# Designing a minibinder for ribosomal RNA large subunit methyltransferase E

The target, ribosomal RNA large subunit methyltransferase E from the Parcubacteria group (possibly one domain of it): MSYIMHDHYFKKAKDEGYRARSAYKLKMIQEKLHLVHAKDRILDLGAAPGSWMQVVLEYIGPQGSVVGIDLETIEPLHDPRAEVMIGDVCDATIQDMIVSCGPYQVVVSDMAPKTTGSKITDQARSLALVEQVFHLADRCLNKNGSVCAKIFEGQDVQAFVKSISHSYAKVALFKPKASRGESFETYIIAQKKKL

The starting design, an 80-residue minibinder: MAGLFIRRGRLGAKKDDPERERMLRELQKEVLRLLRETKDRKELERRIKEAIRRLKRKYPGVPISDKVNFHGPIVVIRLL

Modelled complex:
Amino acid sequence: MSYIMHDHYFKKAKDEGYRARSAYKLKMIQEKLHLVHAKDRILDLGAAPGSWMQVVLEYIGPQGSVVGIDLETIEPLHDPRAEVMIGDVCDATIQDMIVSCGPYQVVVSDMAPKTTGSKITDQARSLALVEQVFHLADRCLNKNGSVCAKIFEGQDVQAFVKSISHSYAKVALFKPKASRGESFETYIIAQKKKL
Amino acid sequence: MAGLFIRRGRLGAKKDDPERERMLRELQKEVLRLLRETKDRKELERRIKEAIRRLKRKYPGVPISDKVNFHGPIVVIRLL
Repeated sequence: MSYIMHDHYFKKAKDEGYRARSAYKLKMIQEKLHLVHAKDRILDLGAAPGSWMQVVLEYIGPQGSVVGIDLETIEPLHDPRAEVMIGDVCDATIQDMIVSCGPYQVVVSDMAPKTTGSKITDQARSLALVEQVFHLADRCLNKNGSVCAKIFEGQDVQAFVKSISHSYAKVALFKPKASRGESFETYIIAQKKKL
Repeated sequence: MAGLFIRRGRLGAKKDDPERERMLRELQKEVLRLLRETKDRKELERRIKEAIRRLKRKYPGVPISDKVNFHGPIVVIRLL
């Protein structure tokens, strides 16, 4: 079943011109929660190959913009609203540049650690990445802005959700149908940043 | 490490210009190679400007600035 569903979204992405099946994860999140609006400036962390940037460009209108960053090269998107940075999101100088190019209305991240076969190790690494995403968002996300970040399910996730709940009006977990059933990935969605 | 940020010009090129696409791909490859190979900033800037001039000759219909800016270890190149 999961193998058949993986083939479905992979084929659908090719047919609809998306660079990867992960496009449908963001499309489902957008359809449910409407995080991205016309005129928004969006930051896409871990953006390669650019499928989430493709999705974002469908919603931000002619006055919006998106900045994508990854260690891997991102093929040009052929859209003047899209800008690409190649660098390490965890590097302090790269983070300073990201902040100087802000502010942003939405920060999205599909970043995940390379899995090791140890569920506990992978969950800890995933949480550490998400913590970096939220620390960066604290520096560059506008008031009332939102964060959407991939996170691996684990016992420390609820404590993290609680730790950021004072900074956002709503924080919840969401698993889109486009995610594989056997995957422990989910998405932490933090909306309406208070300050 | 070093990074590369390609900024868009406000006037923008046509969305579906395949020569611009090919030049952007080559520019990315060339600048990333030079970042790995060249430690001296002045030499790096000179070599990037040489690469841009070569690409301008190869793709004469594609406008690109030959200004190269640095923000710390990040090379910033602006498309026209």

The site comprises the target's strand from E83 to I86, the loop before it and a helix carrying T93, I94, D96, M97, S100 and C101. The binder's first strand lies alongside the target strand, and its first helix faces the loop.

All structures, and all verdicts on binding, come from computation rather than experiment. Each trial modifies the current lead, initially the starting design, and is compared with it. Substitutions always refer to the binder.

## Trial 1: G3A and L4R

What do alanine and arginine do in the first strand?

Result: Predicted binding is greatly reduced, and no reliable complex emerges. Originally, binder G3 grazes target I86 and I94, while L4 makes a backbone hydrogen bond with I86. Crowding or added charge could disturb this pairing.

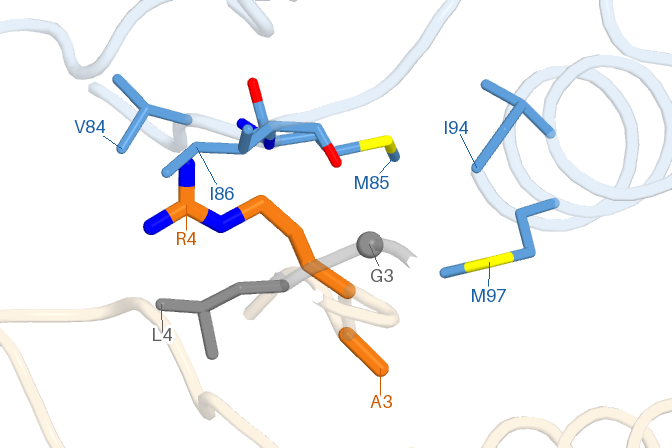
L4R and G3A near target I86 and I94, with old side chains gray, new ones orange and target residues blue. These views use one predicted model apiece and draw its polar contacts as dashes; the text goes by what most predictions agree on, which may be fewer bonds.

## Trial 2: G3L, I6T and V76Q

How does a bulkier position 3 fare with two polar replacements?

Result: The variant is predicted to bind far worse, with no convincing placement. All three original residues touch the target lightly, I6 at E83 and V84, and V76 at M97. Removing hydrophobic strand residues might weaken the binder's own fold.

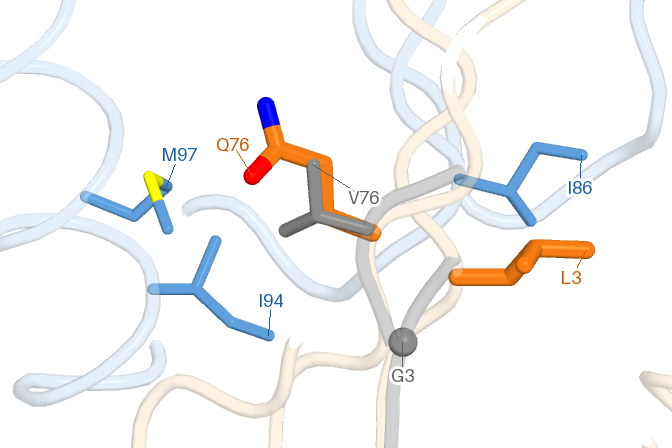
G3L and V76Q near target I86, I94 and M97.

## Trial 3: I6N, R7N and I74H

What follows from placing three polar residues in the strands?

Result: Predicted binding drops sharply, leaving the arrangement uncertain. The substitutions remove binder R7, which forms a salt bridge with target E83, and I74, which rests against target T93, I94 and M97. Either loss could matter, as could that of I6.

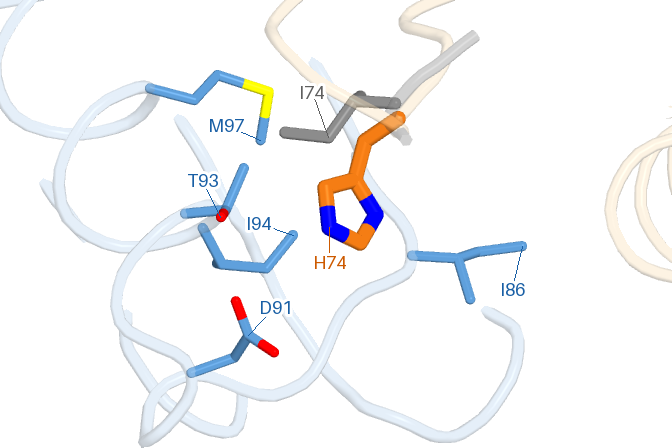
I74H near target T93, I94 and M97.

## Trial 4: G3D, F5S and E21M

What happens when two strand positions turn polar and a helix position loses its charge?

Result: Predicted binding is greatly reduced, without a dependable complex. Binder F5 normally nestles among target E83, V84, M85, M97 and C101, a space serine is too small to fill. G3D and the loss of E21's hydrogen bond to target H78 may also contribute.

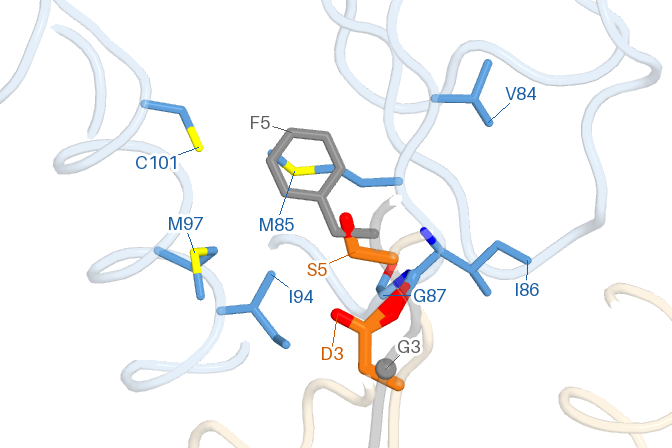
F5S and G3D near target M85, I86, M97 and C101.

## Trial 5: E21D, H71Y and I74V

How do three fairly conservative substitutions compare with the current lead?

Result: Predicted binding is essentially unchanged, so they are not kept. Binder D21 retains the hydrogen bond to target H78 and adds contact with P76, while Y71 meets target M97 as histidine does. The smaller V74 keeps M97 but loses T93 and I94, so gains and losses may cancel.

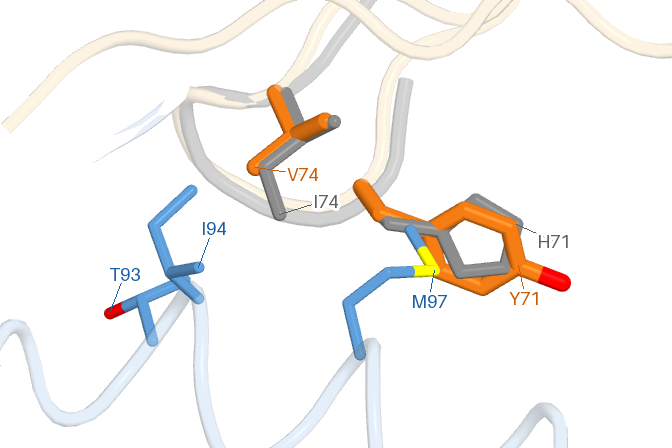
I74V and H71Y near target T93, I94 and M97.

## Trial 6: L32A, N69V and V75P

What comes of trimming the first helix while altering the second and third strands?

Result: The design is predicted to bind much worse and cannot be placed reliably. Of the original residues, only L32 steadily contacts the target, at I86. Alanine offers less hydrophobic surface there, and proline, lacking a backbone NH, may disrupt the binder's sheet.

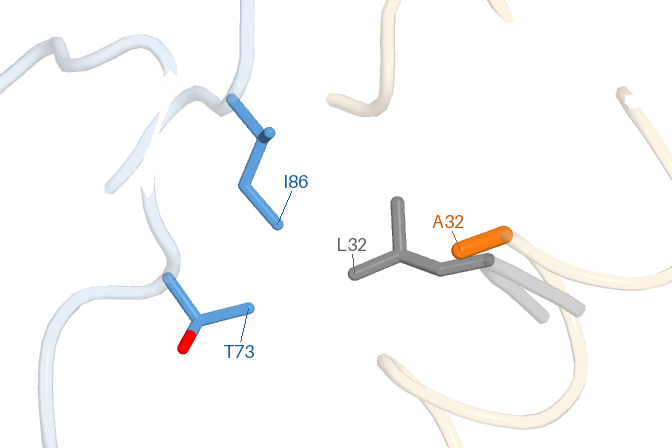
L32A near target T73 and I86.

## Trial 7: I6K, R7Y and K15R

What is the effect of rearranging the positive charges?

Result: Predicted binding falls steeply, with no trustworthy complex. Tyrosine cannot reproduce binder R7's salt bridge to target E83. Meanwhile I6K puts charge in a hydrophobic position, and K15R keeps a positive charge where the current lead approaches target R81.

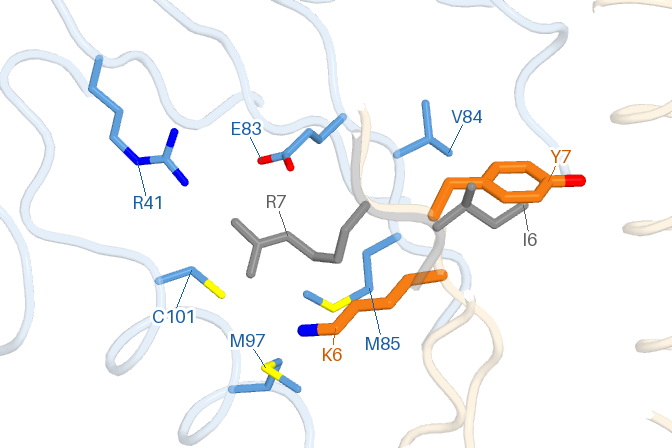
R7Y and I6K, overlaid on the earlier design's pose, near target R41, E83 and V84.

## Trial 8: R7I

What does isoleucine alone do at position 7?

Result: Predicted binding is greatly reduced, and the placement is uncertain. Although binder R7 lies near the like-charged target R41, its pairing with target E83 apparently outweighs any repulsion. This also fits the trials containing R7N and R7Y.

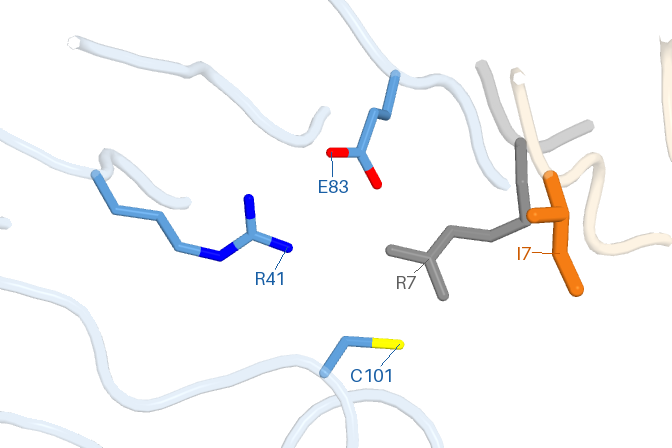
R7I near target R41, E83 and C101.

## Trial 9: E21A

How does alanine fare at this position in the first helix?

Result: Predicted binding is improved, and E21A is carried forward. Binder A21 still touches target H78 without the hydrogen bond, and F5 gains contact with target V67. That bond seems dispensable, and alanine's preference for helices may help.

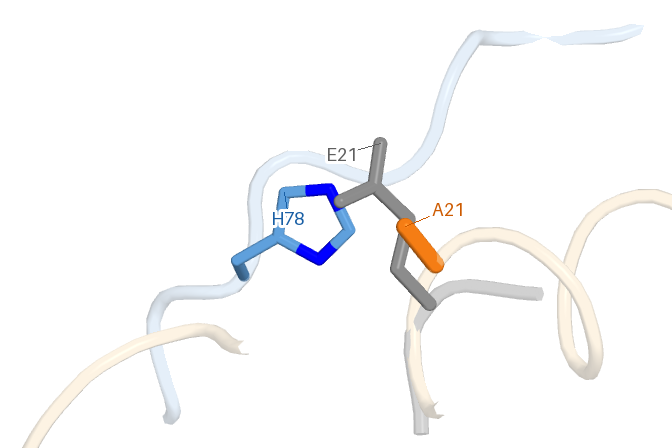
E21A beside target H78.

## Trial 10: R8N and P73K

What follows from shortening position 8 and replacing a loop proline?

Result: The variant is predicted to bind better and becomes the current lead. Binder N8 keeps the backbone hydrogen bond to target E83 and bonds to the backbone of P80 and A82, which suits a short amide. K73 touches target T93 less than proline does, while binder A2 gains target I94. Neither substitution can be credited alone.

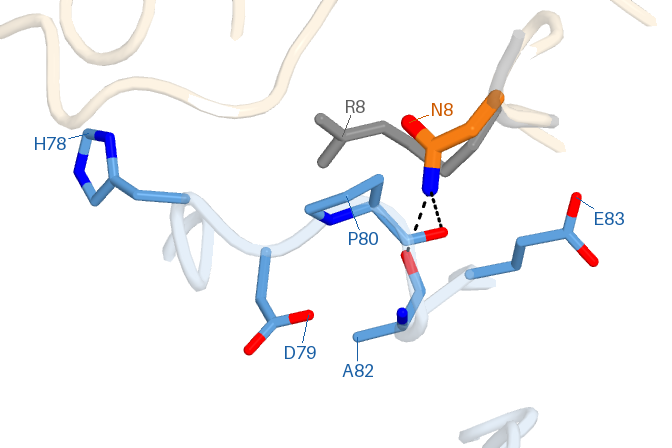
R8N near target P80, A82 and E83.

## Trial 11: F5Y, A51V and G72K

What happens when three side chains grow?

Result: Predicted binding is reduced. Binder Y5 hydrogen-bonds to target E83 but loses V67, and R7's salt bridge to E83 disappears, though binder K15 gains one with target D79. V51 makes no lasting target contact, and K72 only brushes target T93 and D96.

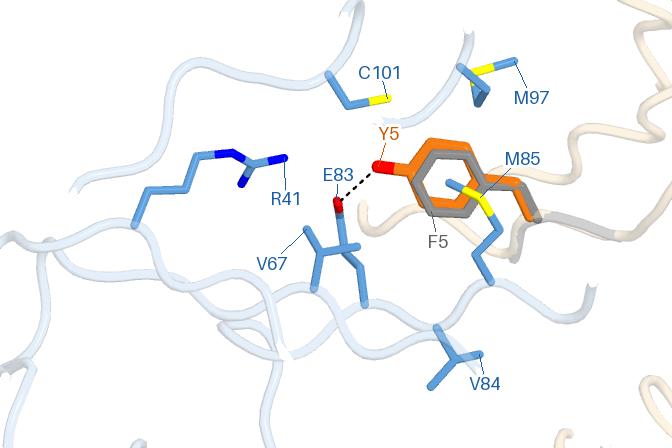
F5Y near target V67, E83 and M97.

## Trial 12: F5Y

What does the tyrosine do by itself?

Result: This design is also predicted to bind worse. Binder Y5 again bonds to target E83 and leaves V67, and R7 again loses its salt bridge. The added hydroxyl appears to compete with arginine for E83.

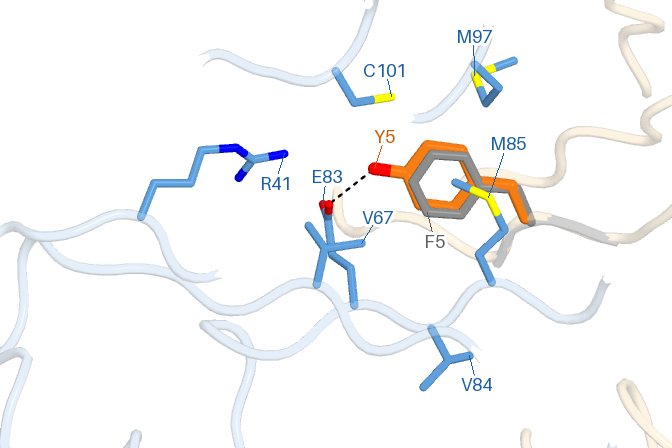
F5Y alone near target R41, V67 and E83.

## Trial 13: R25E

How does a charge reversal in the first helix fare?

Result: Predicted binding is reduced. Binder R25 lies against target E75 and P76 and forms a salt bridge with E75, whereas glutamate merely skims P76. Repulsion from E75 is a plausible cause.

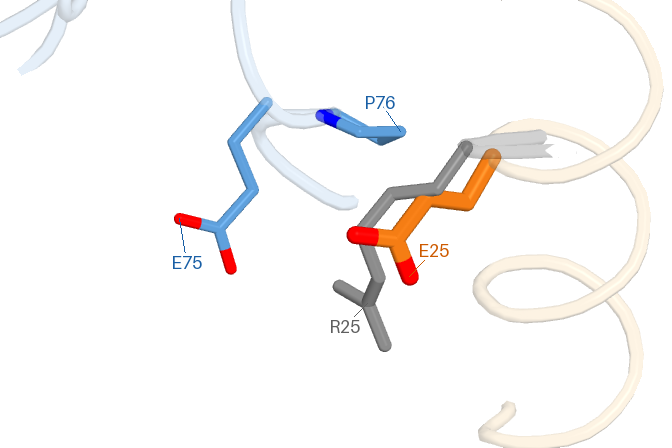
R25E near target E75 and P76.

## Trial 14: R25M

What about an uncharged side chain there?

Result: Predicted binding is about the same, and the current lead stays. Binder M25 gives up the salt bridge but keeps the packing against target E75 and P76. A long side chain that avoids repulsion seems sufficient.

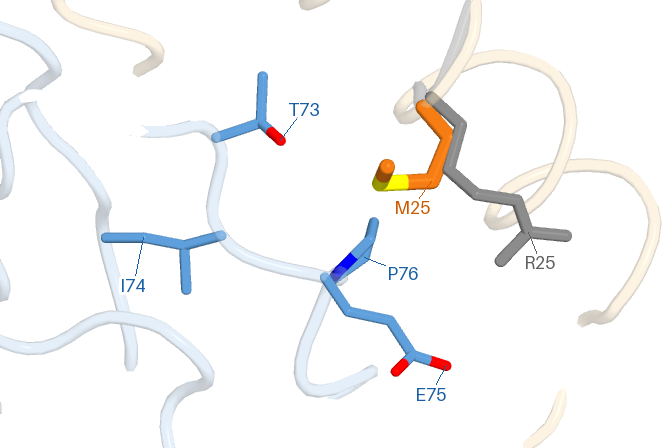
R25M near target E75 and P76.

## Trial 15: L32V, H71F and I74V

What do two valines and a phenylalanine do together?

Result: Predicted binding is improved, and all three are kept. Binder F71 extends histidine's contact with target M97 to D96 and S100. V32 still meets target I86, and V74 holds T93 and I94 but loses M97. The ring's broader coverage of the target helix is a likely, though unisolated, contributor.

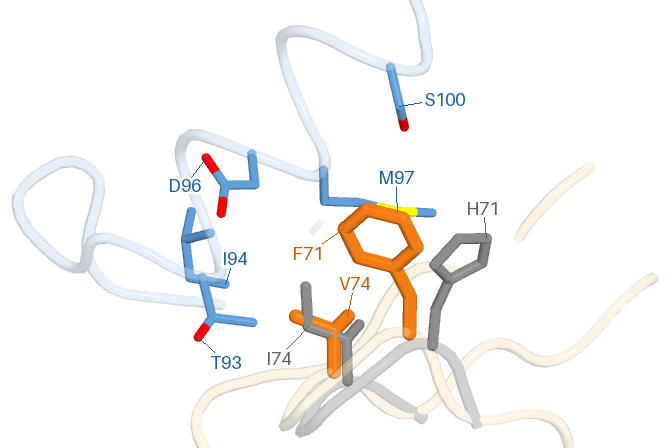
I74V and H71F near target T93, I94, D96, M97 and S100.

## Trial 16: L4I, F71A and K73A

How does a leucine isomer fare alongside two alanines?

Result: The variant is predicted to bind far worse. Binder I4 preserves the contacts with target I86, and A73 those with T93. A71, however, loses target D96 and S100 and scarcely reaches M97, making the missing ring the main suspect.

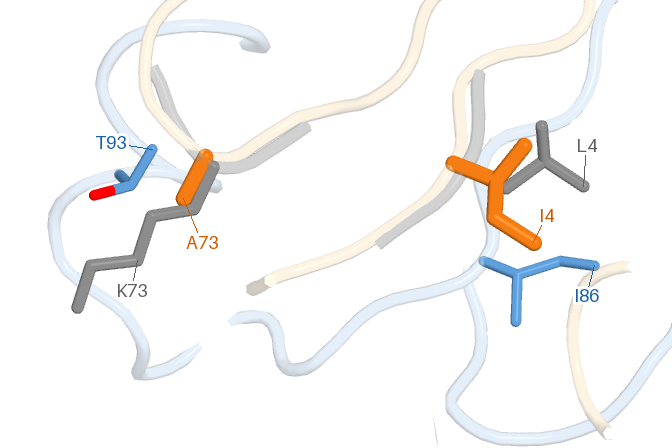
L4I and K73A near target I86 and T93.

## Trial 17: R20T, L35I and G72K

What comes of two helix substitutions and a loop lysine?

Result: Predicted binding is improved, giving a new current lead. Binder K72 rests on target T93, which glycine only grazes, and forms a salt bridge with D96, while binder V76 gains target M97. Positions 20 and 35 have no steady target contact before or after. The salt bridge may explain the gain, but it is absent with the same lysine in trial 11, so context seems to matter.

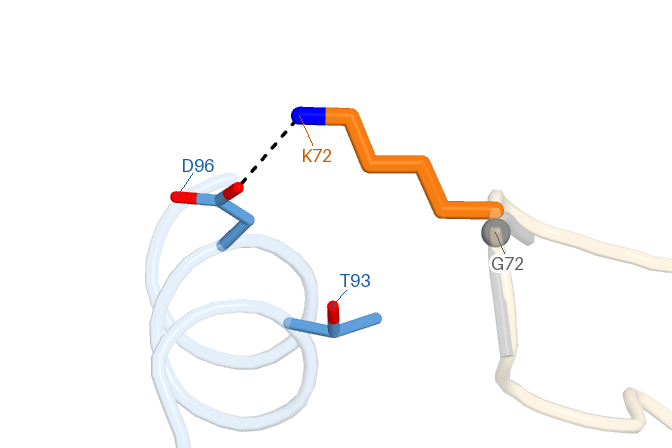
G72K near target T93 and D96.

## Trial 18: A2Q and R10E

What do glutamine and glutamate do in the loops flanking the first strand?

Result: Predicted binding is reduced. Binder Q2 trades alanine's contact with target I94 for D91, and packing against target P76, T93 and M97 thins elsewhere. Position 10 stays clear of the target, so contacts cannot explain any effect of R10E.

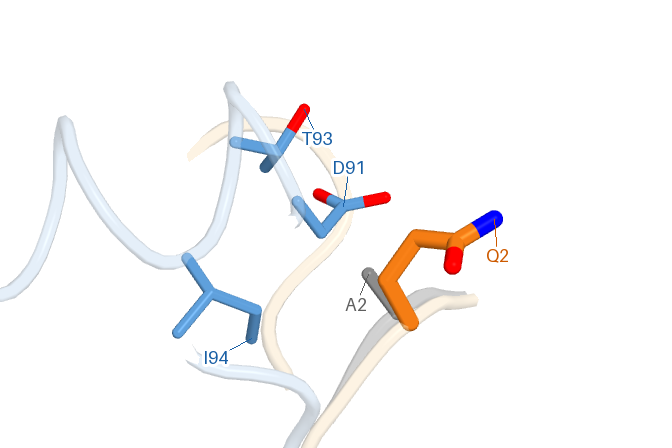
A2Q near target D91, T93 and I94.

## The final design

The best design, from trial 17, carries R8N, R20T, E21A, L32V, L35I, H71F, G72K, P73K and I74V. It is predicted to bind far better than the starting design, with a confidently modelled interface.

Its sequence: MAGLFIRNGRLGAKKDDPETARMLRELQKEVVRLIRETKDRKELERRIKEAIRRLKRKYPGVPISDKVNFFKKVVVIRLL

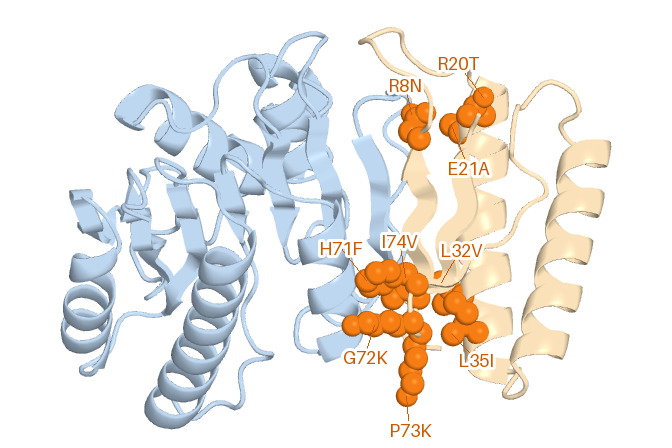
The final complex, with the target pale blue, the binder pale orange and side chains that differ from the start as orange spheres.

## What this target wants from a binder

The predictions favor a strand whose backbone pairs with target E83, V84 and I86 through binder positions 8, 6 and 4. Phenylalanine at 5 fills the largely hydrophobic space around target V67, M85, M97 and C101, and arginine at 7 pairs with target E83.

Against the target helix, the favored designs have phenylalanine at 71, lysine at 72 facing target D96, and small hydrophobic residues at 2, 74 and 76. Toward the target loop, they have asparagine at 8, alanine at 21, and arginine or methionine at 25.

The predictions argue against replacing binder R7, adding a hydroxyl to F5 or placing a negative charge opposite target E75. They also caution against shrinking F71, enlarging G3 or making I6 polar, though these changes appear only in combination with others.